Working through an antibody design against a PaREP1 family protein

The target is a PaREP1 family protein from Vulcanisaeta, and the binder is an antibody Fv, a heavy chain (H:) paired with a light chain (L:). The labels in this document rest on predicted interface scores, not measured affinities, and the structures are computed too.

Target sequence: MIRRDEELIKYLRDELPSRVGGALNGDGASVLSELSKLCVEALNRSCNALGVECGGDELTNAWRVMERVVELSNEFVLARYMAIVASSNFIASRANPVIVGMLGRDLLTCIEKVRVIILRMVEEGRPWREIYGLG

Starting binder, heavy chain then light chain: VH: EVQLVESGGGLVQPGGSLRLSCAASGFILSLLSMHWVRQAPGKGLEWVASIDPDDGSTSYADSVKGRFTISADTSKNTAYLQMNSLRAEDTAVYYCARAFDLGTTKEERSLRLDYWGQGTLVTVSS VL: DIQMTQSPSSLSASVGDRVTITCRASQSISRGLAWYQQKPGKAPKLLIYSASTLQSGVPSRFSGSRSGTDFTLTISSLQPEDFATYYCQQGYSSPLTFGQGTKVEIK

Predicted starting complex, target first:
């Protein structure tokens, strides 16, 4: 069910943090858009390792993978971050700096939780909730 | 383009006070923690203080605790270091730096200072 | 607090030499170590984080490794522009702590 994938492990451990660092080198609307794209990318890269069929568009695939991550982790709050991801283009063109700061922090939290949960599951070959005794 | 610009350094007598500013541009200050690191002439680097602007939590080196206060004004994208009761051993170049780390688990923690300002010199002498 | 013991304090080497600098943590810091380069009159520059990950734009002649609490920065073929002081820094827990520095002088 959960497959070890060395390319995915390297991406989640090394490349994604670096790319997030680069996205933070912007201001205003570009930060929200870039962080959302990175969250979507991380989820799409995880399809095969988590046994998710990903034949749709990137956002649809990201929803499917996020649902699977929630199922394997019992981290139910993760699903609400997808609302920010899905609306990022609308928000990005309209957000003021305070709102960008608030939503940017939410996206950073989402990316980090997704990254750590998937990385650990793929490294161990086991659901997050079993590794940490969450049910 | 990411920039950090320190200001407010100068010559001050022992017991005096200074306020340093760190003006940030090219990134949103409230998304990252901000740090002050100092370097005495001819010496190594010493971490001084940090602030997480999101919840306002602060940390200080023992050598400055009770005398220095770090703060941030997110509306001005600027961090500050208020230095009171200055001593000769506080003489140093003061750098502000931003910290970045996506790893919140212990196995993944690697807080690092990816951008630094040019530094501002503080000299404490009679 | 976590002390970082860096060695050597200084070294001299020729262009083309392999240079090795070590840093030991007083307790486990997992992979939470960064390396910095500082040239005279300039701010430090991040080279390596998470013990072995190269920062973007850093030449591949720089590498880092970990064995337990011992960390190593290696410059595989020293270049004239690598004349500098190098610092390790643990980013595992507060307070952040730095090694004492290693000055690399080119013969």
């Amino acid at each position: 069910m959960i497959r070890r994938d060395e390319e995915l492990i390297k991406y989640l451990r090394d490349e994604l943090p670096s790319r997030v660092g680069g996205a933070l080198n912007g201001d205003g609307a570009s930060v929200l858009s870039e962080l959302s794209k990175l969250c979507v990318e991380a989820l799409n890269r995880s399809c095969n390792a988590l046994g998710v069929e990903c034949g749709g568009d990137e956002l649809t695939n990201a929803w499917r993978v996020m649902e699977r991550v929630v199922e394997l982790s019992n981290e139910f709050v993760l699903a609400r971050y997808m609302a920010i991801v899905a609306s990022s283009n609308f928000i990005a063109s309209r957000a003021n700096p305070v709102i960008v700061g608030m939503l940017g922090r939410d996206l950073l939290t989402c990316i980090e939780k997704v990254r750590v949960i998937i990385l650990r599951m793929v490294e161990e070959g086991r659901p997050w909730r079993e590794i940490y005794g969450l049910g | 383009e990411v920039q950090l610009v320190e200001s407010g350094g100068g010559l001050v007598q022992p017991g005096g006070s200074l306020r340093l500013s760190c003006a940030a541009s090219g990134f949103i200050l409230s998304l990252l923690s901000m740090h002050w690191v100092r370097q005495a002439p001819g010496k190594g680097l010493e971490w001084v203080a940090s602030i997480d602007p999101d919840d306002g939590s602060t940390s200080y080196a023992d050598s400055v605790k009770g005398r220095f206060t770090i703060s941030a004004d997110t509306s001005k994208n600027t961090a500050y270091l208020q230095m009171n009761s200055l001593r000769a051993e506080d003489t140093a170049v003061y750098y502000c730096a931003r910290a970045f780390d996506l790893g919140t688990t212990k196995e993944e923690r690697s807080l690092r200072l990816d951008y630094w300002g040019q530094g501002t010199l503080v000299t404490v002498s009679s | 607090d976590i002390q970082m013991t860096q060695s050597p304090s200084s070294l001299s080497a020729s262009v083309g030499d392999r240079v090795t600098i070590t840093c030991r943590a007083s307790q486990s810091i997992s992979r939470g170590l960064a390396w910095y380069q500082q040239k005279p009159g300039k701010a430090p520059k991040l080279l390596i984080y998470s013990a072995s990950t190269l920062q973007s734009g850093v030449p591949s002649r720089f590498s880092g490794s970990r064995s337990g609490t011992d960390f190593t920065l290696t410059i595989s073929s020293l270049q004239p522009e690598d004349f500098a002081t190098y610092y390790c820094q643990q980013g595992y827990s507060s307070p952040l702590t730095f090694g004492q520095g290693t000055k690399v002088e080119i013969k």

Binder residues carry the prefix H: or L:, and target residues are always named as the target's. Numbering runs sequentially along each chain, so it doesn't follow the usual antibody schemes.

In the starting model, the heavy chain does most of the work on a largely helical surface. In CDR-H1, H:L31 rests against the target's L24, G101, G104 and R105, while H:L32 also touches L24. In CDR-H2, H:D54 forms a salt bridge with the target's R105. The long CDR-H3 places H:F100 against V20, G21 and L24, and H:L102 against P17, V20 and E112. Further along that loop, H:E107 pairs with the target's R120. The light chain adds a hydrogen bond from L:T53 to the target's D14. This design is the first parent, and each new design is compared with the parent of the moment.

Problem: H:E108 lies in CDR-H3 and L:R31 in CDR-L1. What happens with H:E108->H and L:R31->Q together?

Solution: The pair is predicted to be strongly harmful, so the parent stays. In the parent, H:E108 only grazes the target's R115 and L119, and L:R31 has no lasting contact. The new design has no reliably modelled position, so its contacts can't be read. Losing a negative charge near the target's R115 may contribute, but the two mutations can't be separated.

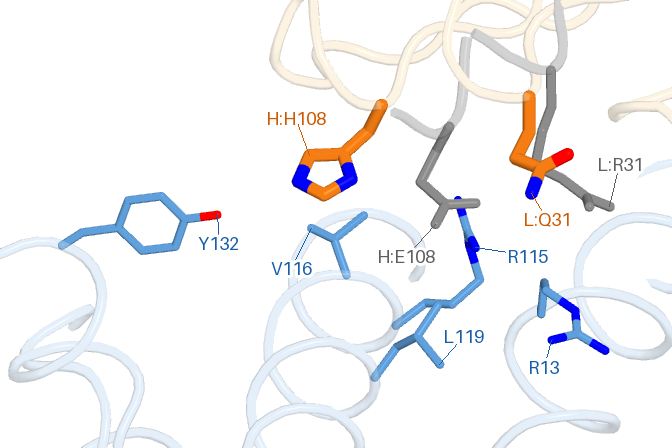
Close-up of H:E108->H and L:R31->Q, with the old side chains gray, the new ones orange and the target's R13, R115, V116, L119 and Y132 blue. Throughout, dashed lines are the polar contacts of just the one model drawn; only those that persist from model to model count as bonds in the text.

Problem: H:K106 sits in the middle of CDR-H3. What does H:K106->P do?

Solution: Predicted affinity is about unchanged, and the parent is kept. The lysine has no stable contact with the target, and neither does the proline. With no contact to lose, a neutral result is unsurprising.

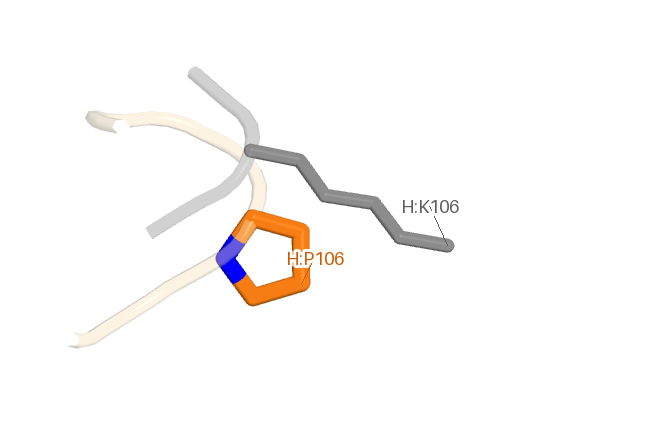
Close-up of H:K106->P, with no target residue close enough to be drawn.

Problem: Consider H:L31->G in CDR-H1 combined with H:T104->F in CDR-H3. How does this design compare with the parent?

Solution: It ranks far lower and isn't carried forward. In the parent, H:L31 covers the target's L24, G101, G104 and R105, while H:T104 lies against E112 and hydrogen-bonds to it through its backbone. The model gives no trustworthy placement for the variant. Glycine has no side chain to replace leucine's hydrophobic contact, which may explain part of the drop, though phenylalanine at 104 could matter as well.

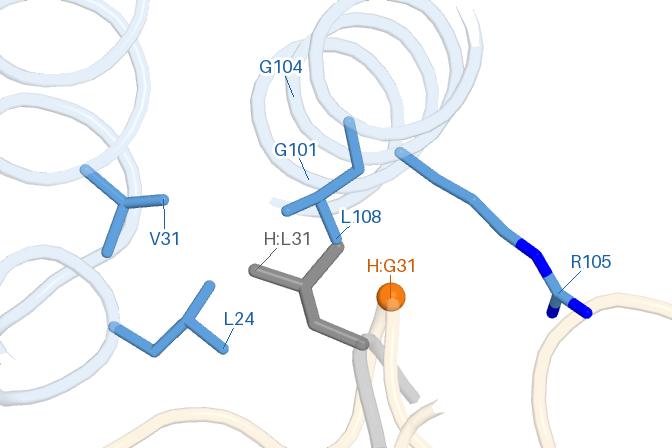
Close-up of H:L31->G, with the target's L24, V31, G101, G104, R105 and L108.

Problem: The next design carries H:F27->W and H:L31->V, both in CDR-H1. Is it expected to bind more or less strongly?

Solution: It is expected to be a much weaker binder, and the parent remains. H:F27 makes only light contact with the target's L24 and G26, whereas H:L31 is well settled on L24, G101, G104 and R105. Again the variant can't be placed with confidence. Valine is still hydrophobic but smaller than leucine, so it may cover less of this patch; the larger tryptophan next door may also play a part.

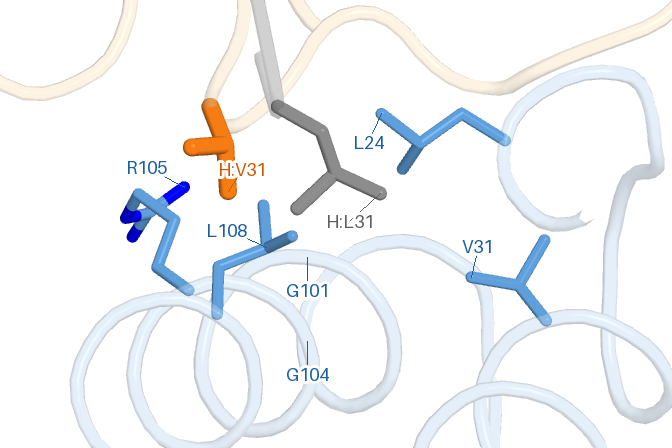
Close-up of H:L31->V, laid onto the earlier design's pose, with the target's L24, V31, G101, G104, R105 and L108.

Problem: H:E107, in CDR-H3, forms a salt bridge with the target's R120. What if the acid is kept but shortened, with H:E107->D?

Solution: The mutation is predicted to be harmless, neither gaining nor losing noticeably, and the parent stays. Aspartate only skims the target's R120 and Y132, and the salt bridge is gone. The prediction therefore seems not to depend heavily on that one ion pair.

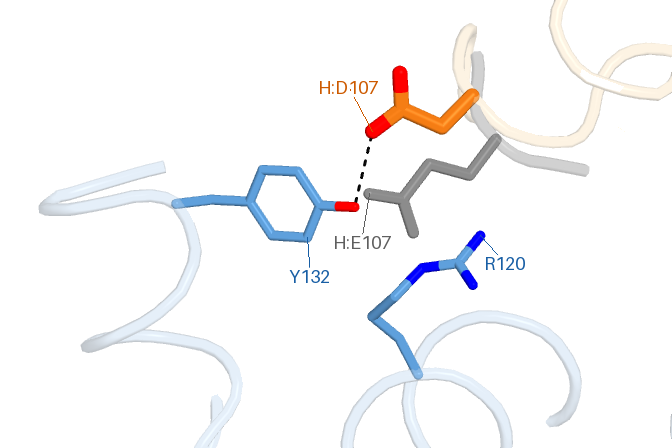
Close-up of H:E107->D, with the old binder laid onto the new pose and the target's R120 and Y132 shown.

Problem: Now take H:G26->V at the start of CDR-H1 together with H:E108->D in CDR-H3. Where does this design rank?

Solution: Far below the parent, which is retained. H:G26 shares a backbone-to-backbone hydrogen bond with the target's own G26, and H:E108 lightly touches R115 and L119. The variant's position is too uncertain to show what replaces these contacts. One mutation adds bulk and the other shortens an acid, but the contacts don't reveal which matters.

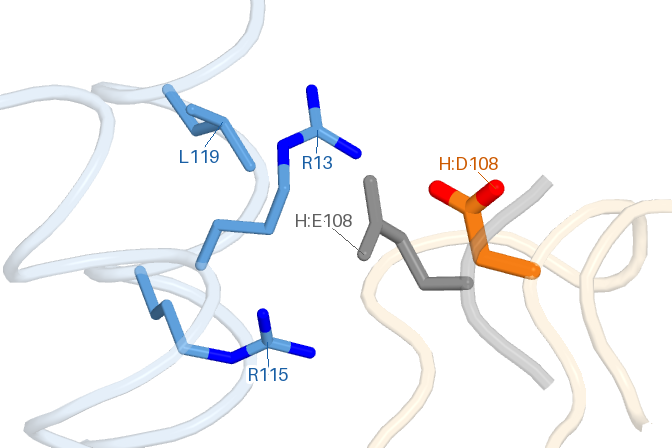
Close-up of H:E108->D, laid onto the earlier design's pose, with the target's R13, R115 and L119.

Problem: H:I28->L in CDR-H1 swaps one hydrophobic residue for another of similar size, and H:R112->F in CDR-H3 trades a charge for an aromatic ring. What is the combined effect?

Solution: Predicted affinity decreases sharply, so this design is set aside. In the parent, H:I28 lightly touches the target's G26, D27, G28 and V31, and H:R112 does the same to P17. No dependable model of the variant is available. Such slight contacts don't explain so large a loss.

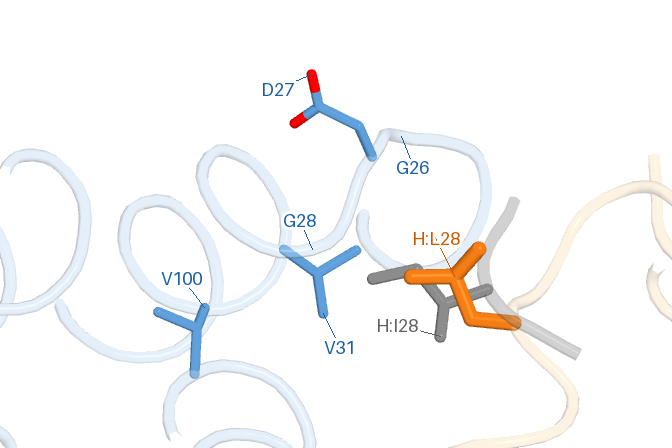
Close-up of H:I28->L, with the target's G26, D27, G28, V31 and V100.

Problem: H:L32, in CDR-H1, leans on the target's L24. Does an aromatic ring change anything, as in H:L32->F?

Solution: Hardly at all: the design ranks level with the parent, which stays in place. Phenylalanine rests on the same L24 that leucine did. Both side chains are hydrophobic, so either one seems to suit this spot.

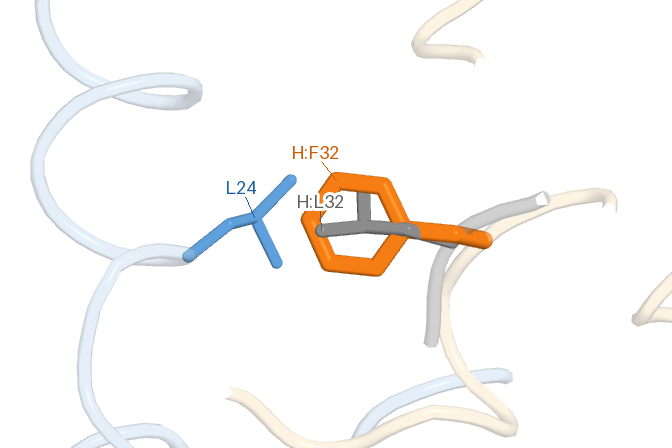
Close-up of H:L32->F, with the target's L24.

Problem: H:L102, in CDR-H3, sits against the target's P17, V20 and E112. What follows from H:L102->F?

Solution: This mutation is predicted to be helpful, and the design becomes the new parent. The phenylalanine keeps all three contacts and adds the target's I111, while H:T104 loses its packing against E112. A larger hydrophobic side chain probably covers more of this surface. As the only mutation here, H:L102->F can take the credit.

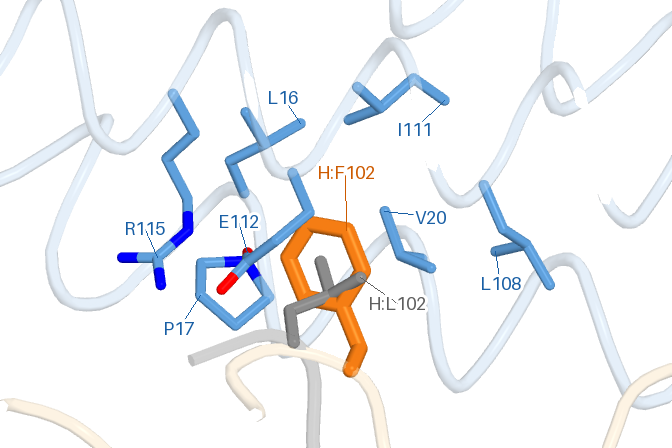
Close-up of H:L102->F, with the target's L16, P17, V20, L108, I111, E112 and R115.

Problem: From this parent, H:E108->F and H:Y115->V are made together, both in CDR-H3. What do they do?

Solution: The design is expected to be a weaker binder, and the parent is kept. H:E108 has no lasting contact here, yet its phenylalanine replacement settles on the target's V116 and L119. H:E107 gains packing and a salt bridge with R120, and H:L31 gains V31. Against that, H:Y115 gives up a light touch on N25, and H:I28 loses V31. The contacts don't explain the decline.

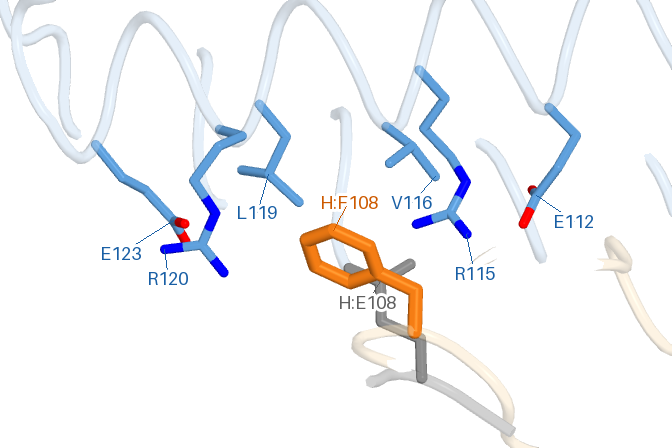
Close-up of H:E108->F, with the target's E112, R115, V116, L119, R120 and E123.

Problem: The next pair is H:G26->P in CDR-H1 and H:G103->D in CDR-H3. Does this design rank higher or lower?

Solution: It ranks higher and becomes the parent. In the previous parent, H:G26 skims the target's L24, N25 and G26; proline instead rests on D27. H:G103 gives up its backbone hydrogen bond to E112, and the new aspartate lightly touches P17 and R115. Elsewhere, H:F27 reaches N25, H:L31 reaches V31 and H:F102 reaches L108, while H:I28 loses V31. The added hydrophobic contacts may help, but the credit can't be divided between the two mutations.

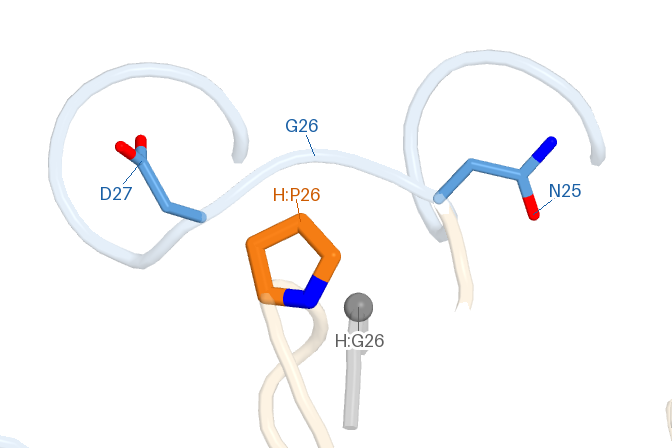
Close-up of H:G26->P, with the target's N25, G26 and D27.

Problem: H:S33->A in CDR-H1 is joined by H:F100->M in CDR-H3. How does the interface respond?

Solution: Predicted affinity increases, and this design is the new parent. Position 33 has no stable target contact before or after. H:F100 sits on the target's V20, G21 and L24, whereas methionine keeps only L24. The binder also settles differently: H:T104 now meets T109 and H:T105 meets W128, while H:F27 loses N25, H:I28 loses G28 and H:L31 loses L24. H:E107 ends up near E75, a pairing of like charges. The new contacts along CDR-H3 may outweigh these costs, but neither mutation can be singled out.

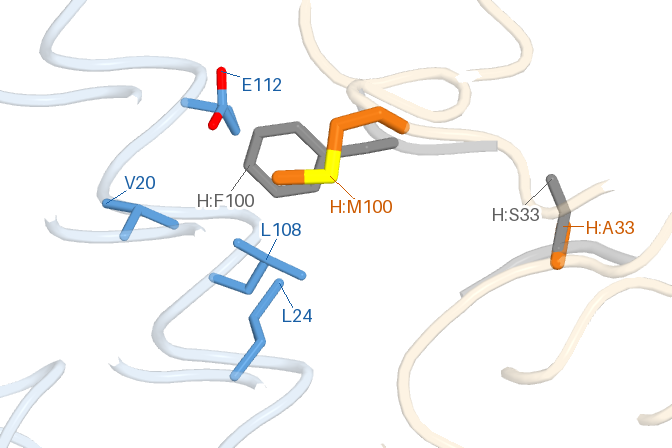
Close-up of H:F100->M and H:S33->A, with the old binder laid onto the new pose and the target's V20, L24, L108 and E112 shown.

Problem: On the light chain, L:T53 in CDR-L2 now just brushes the target's R13. What does L:T53->N do?

Solution: It is predicted to be very harmful, and the parent stays. Asparagine makes no lasting contact, and the binder moves. H:T104 loses T109 and H:T105 loses W128, while H:F27, H:I28 and H:L31 gain N25, G28 and V31. H:E107 also leaves E75. The lost CDR-H3 contacts may matter, but such a small polar swap doesn't clearly explain so large a fall.

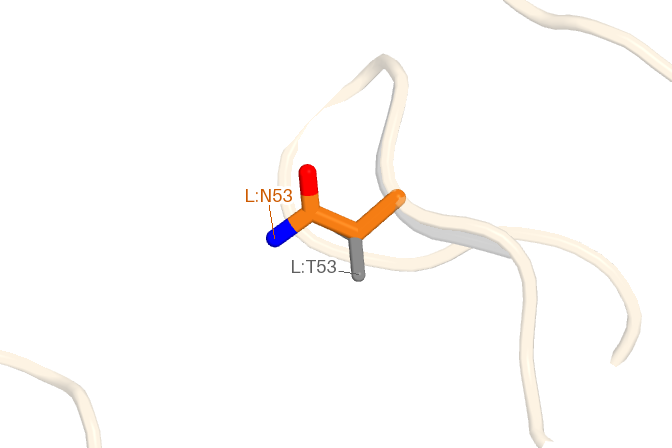
Close-up of L:T53->N, with the old binder laid onto the new pose and no target residue close enough to be drawn.

Problem: In this parent, H:E108 is fully engaged: it forms a salt bridge with the target's R120, hydrogen-bonds to Y132 and packs against V116, R120 and W128. What happens when only its charge is removed, with H:E108->Q?

Solution: The design ranks far lower, and the parent is unchanged. The variant has no convincing modelled position. Glutamine is close to glutamate in size but neutral, so it can't form the salt bridge with R120, which is a likely reason for the loss. Here the mutation stands alone, so the effect belongs to position 108.

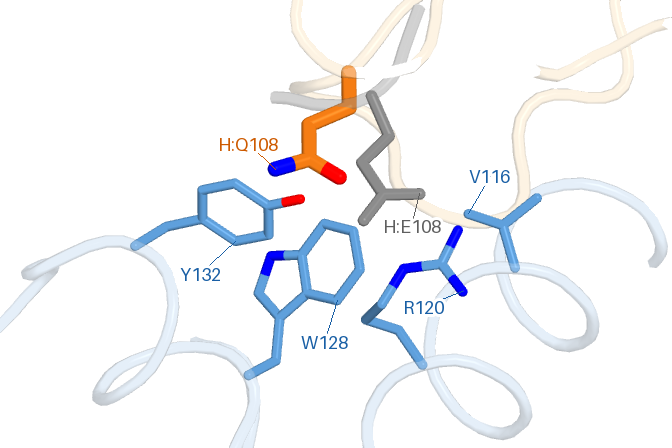
Close-up of H:E108->Q, laid onto the earlier design's pose, with the target's V116, R120, W128 and Y132.

The best design is therefore the last parent, carrying H:G26->P, H:S33->A, H:F100->M, H:L102->F and H:G103->D. It ranks far higher than the starting design, and its modelled interface is moderately confident.

Final binder, heavy chain then light chain: VH: EVQLVESGGGLVQPGGSLRLSCAASPFILSLLAMHWVRQAPGKGLEWVASIDPDDGSTSYADSVKGRFTISADTSKNTAYLQMNSLRAEDTAVYYCARAMDFDTTKEERSLRLDYWGQGTLVTVSS VL: DIQMTQSPSSLSASVGDRVTITCRASQSISRGLAWYQQKPGKAPKLLIYSASTLQSGVPSRFSGSRSGTDFTLTISSLQPEDFATYYCQQGYSSPLTFGQGTKVEIK

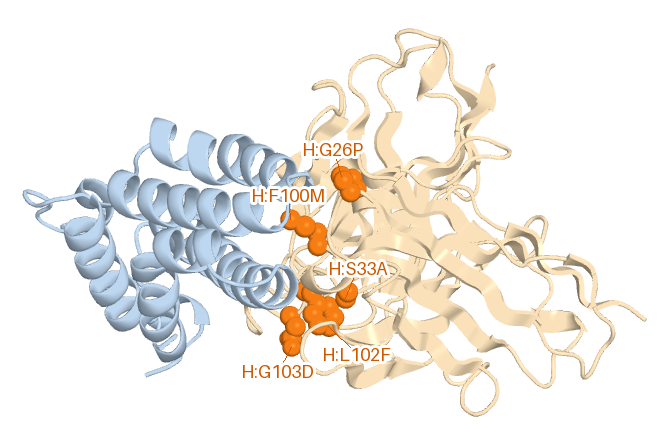
The whole final complex, with the target pale blue, the binder pale orange and the side chains that differ from the start as orange spheres.

What does this target want from a binder? The predictions favor an acid at H:108, facing the target's R120, W128 and Y132. Glutamine alone is costly there, and histidine, aspartate and phenylalanine all appear in lower-ranked designs, though each with a second mutation. H:D54, never varied, holds a salt bridge with R105 in both the first and final models.

The predictions also favor hydrophobic side chains facing the target's nonpolar patches. Leucine at H:31 lies on G104 and R105 in the final model, and both designs that replace it, with glycine or valine, fall sharply, each alongside another mutation. Phenylalanine at H:102 helps on its own, although it isn't among the main contacts of the final model. Methionine at H:100 keeps its hold on L24, but its benefit is shared with H:S33->A. At H:32, leucine and phenylalanine do equally well.

On the light chain, threonine at L:53 is best left alone, even if its contacts don't say why. L:R31 pairs with the target's E124 in the final model, though it also sits close to the positively charged R120.

What to avoid, then, is neutralizing H:E108, trimming H:L31 or placing like charges together. H:E107 near the target's E75 and H:R112 near R115 are such spots in the final model. They aren't simple to fix: H:R112->F, paired with H:I28->L, ranks far lower, while H:E107->D is neutral when tried in the starting design.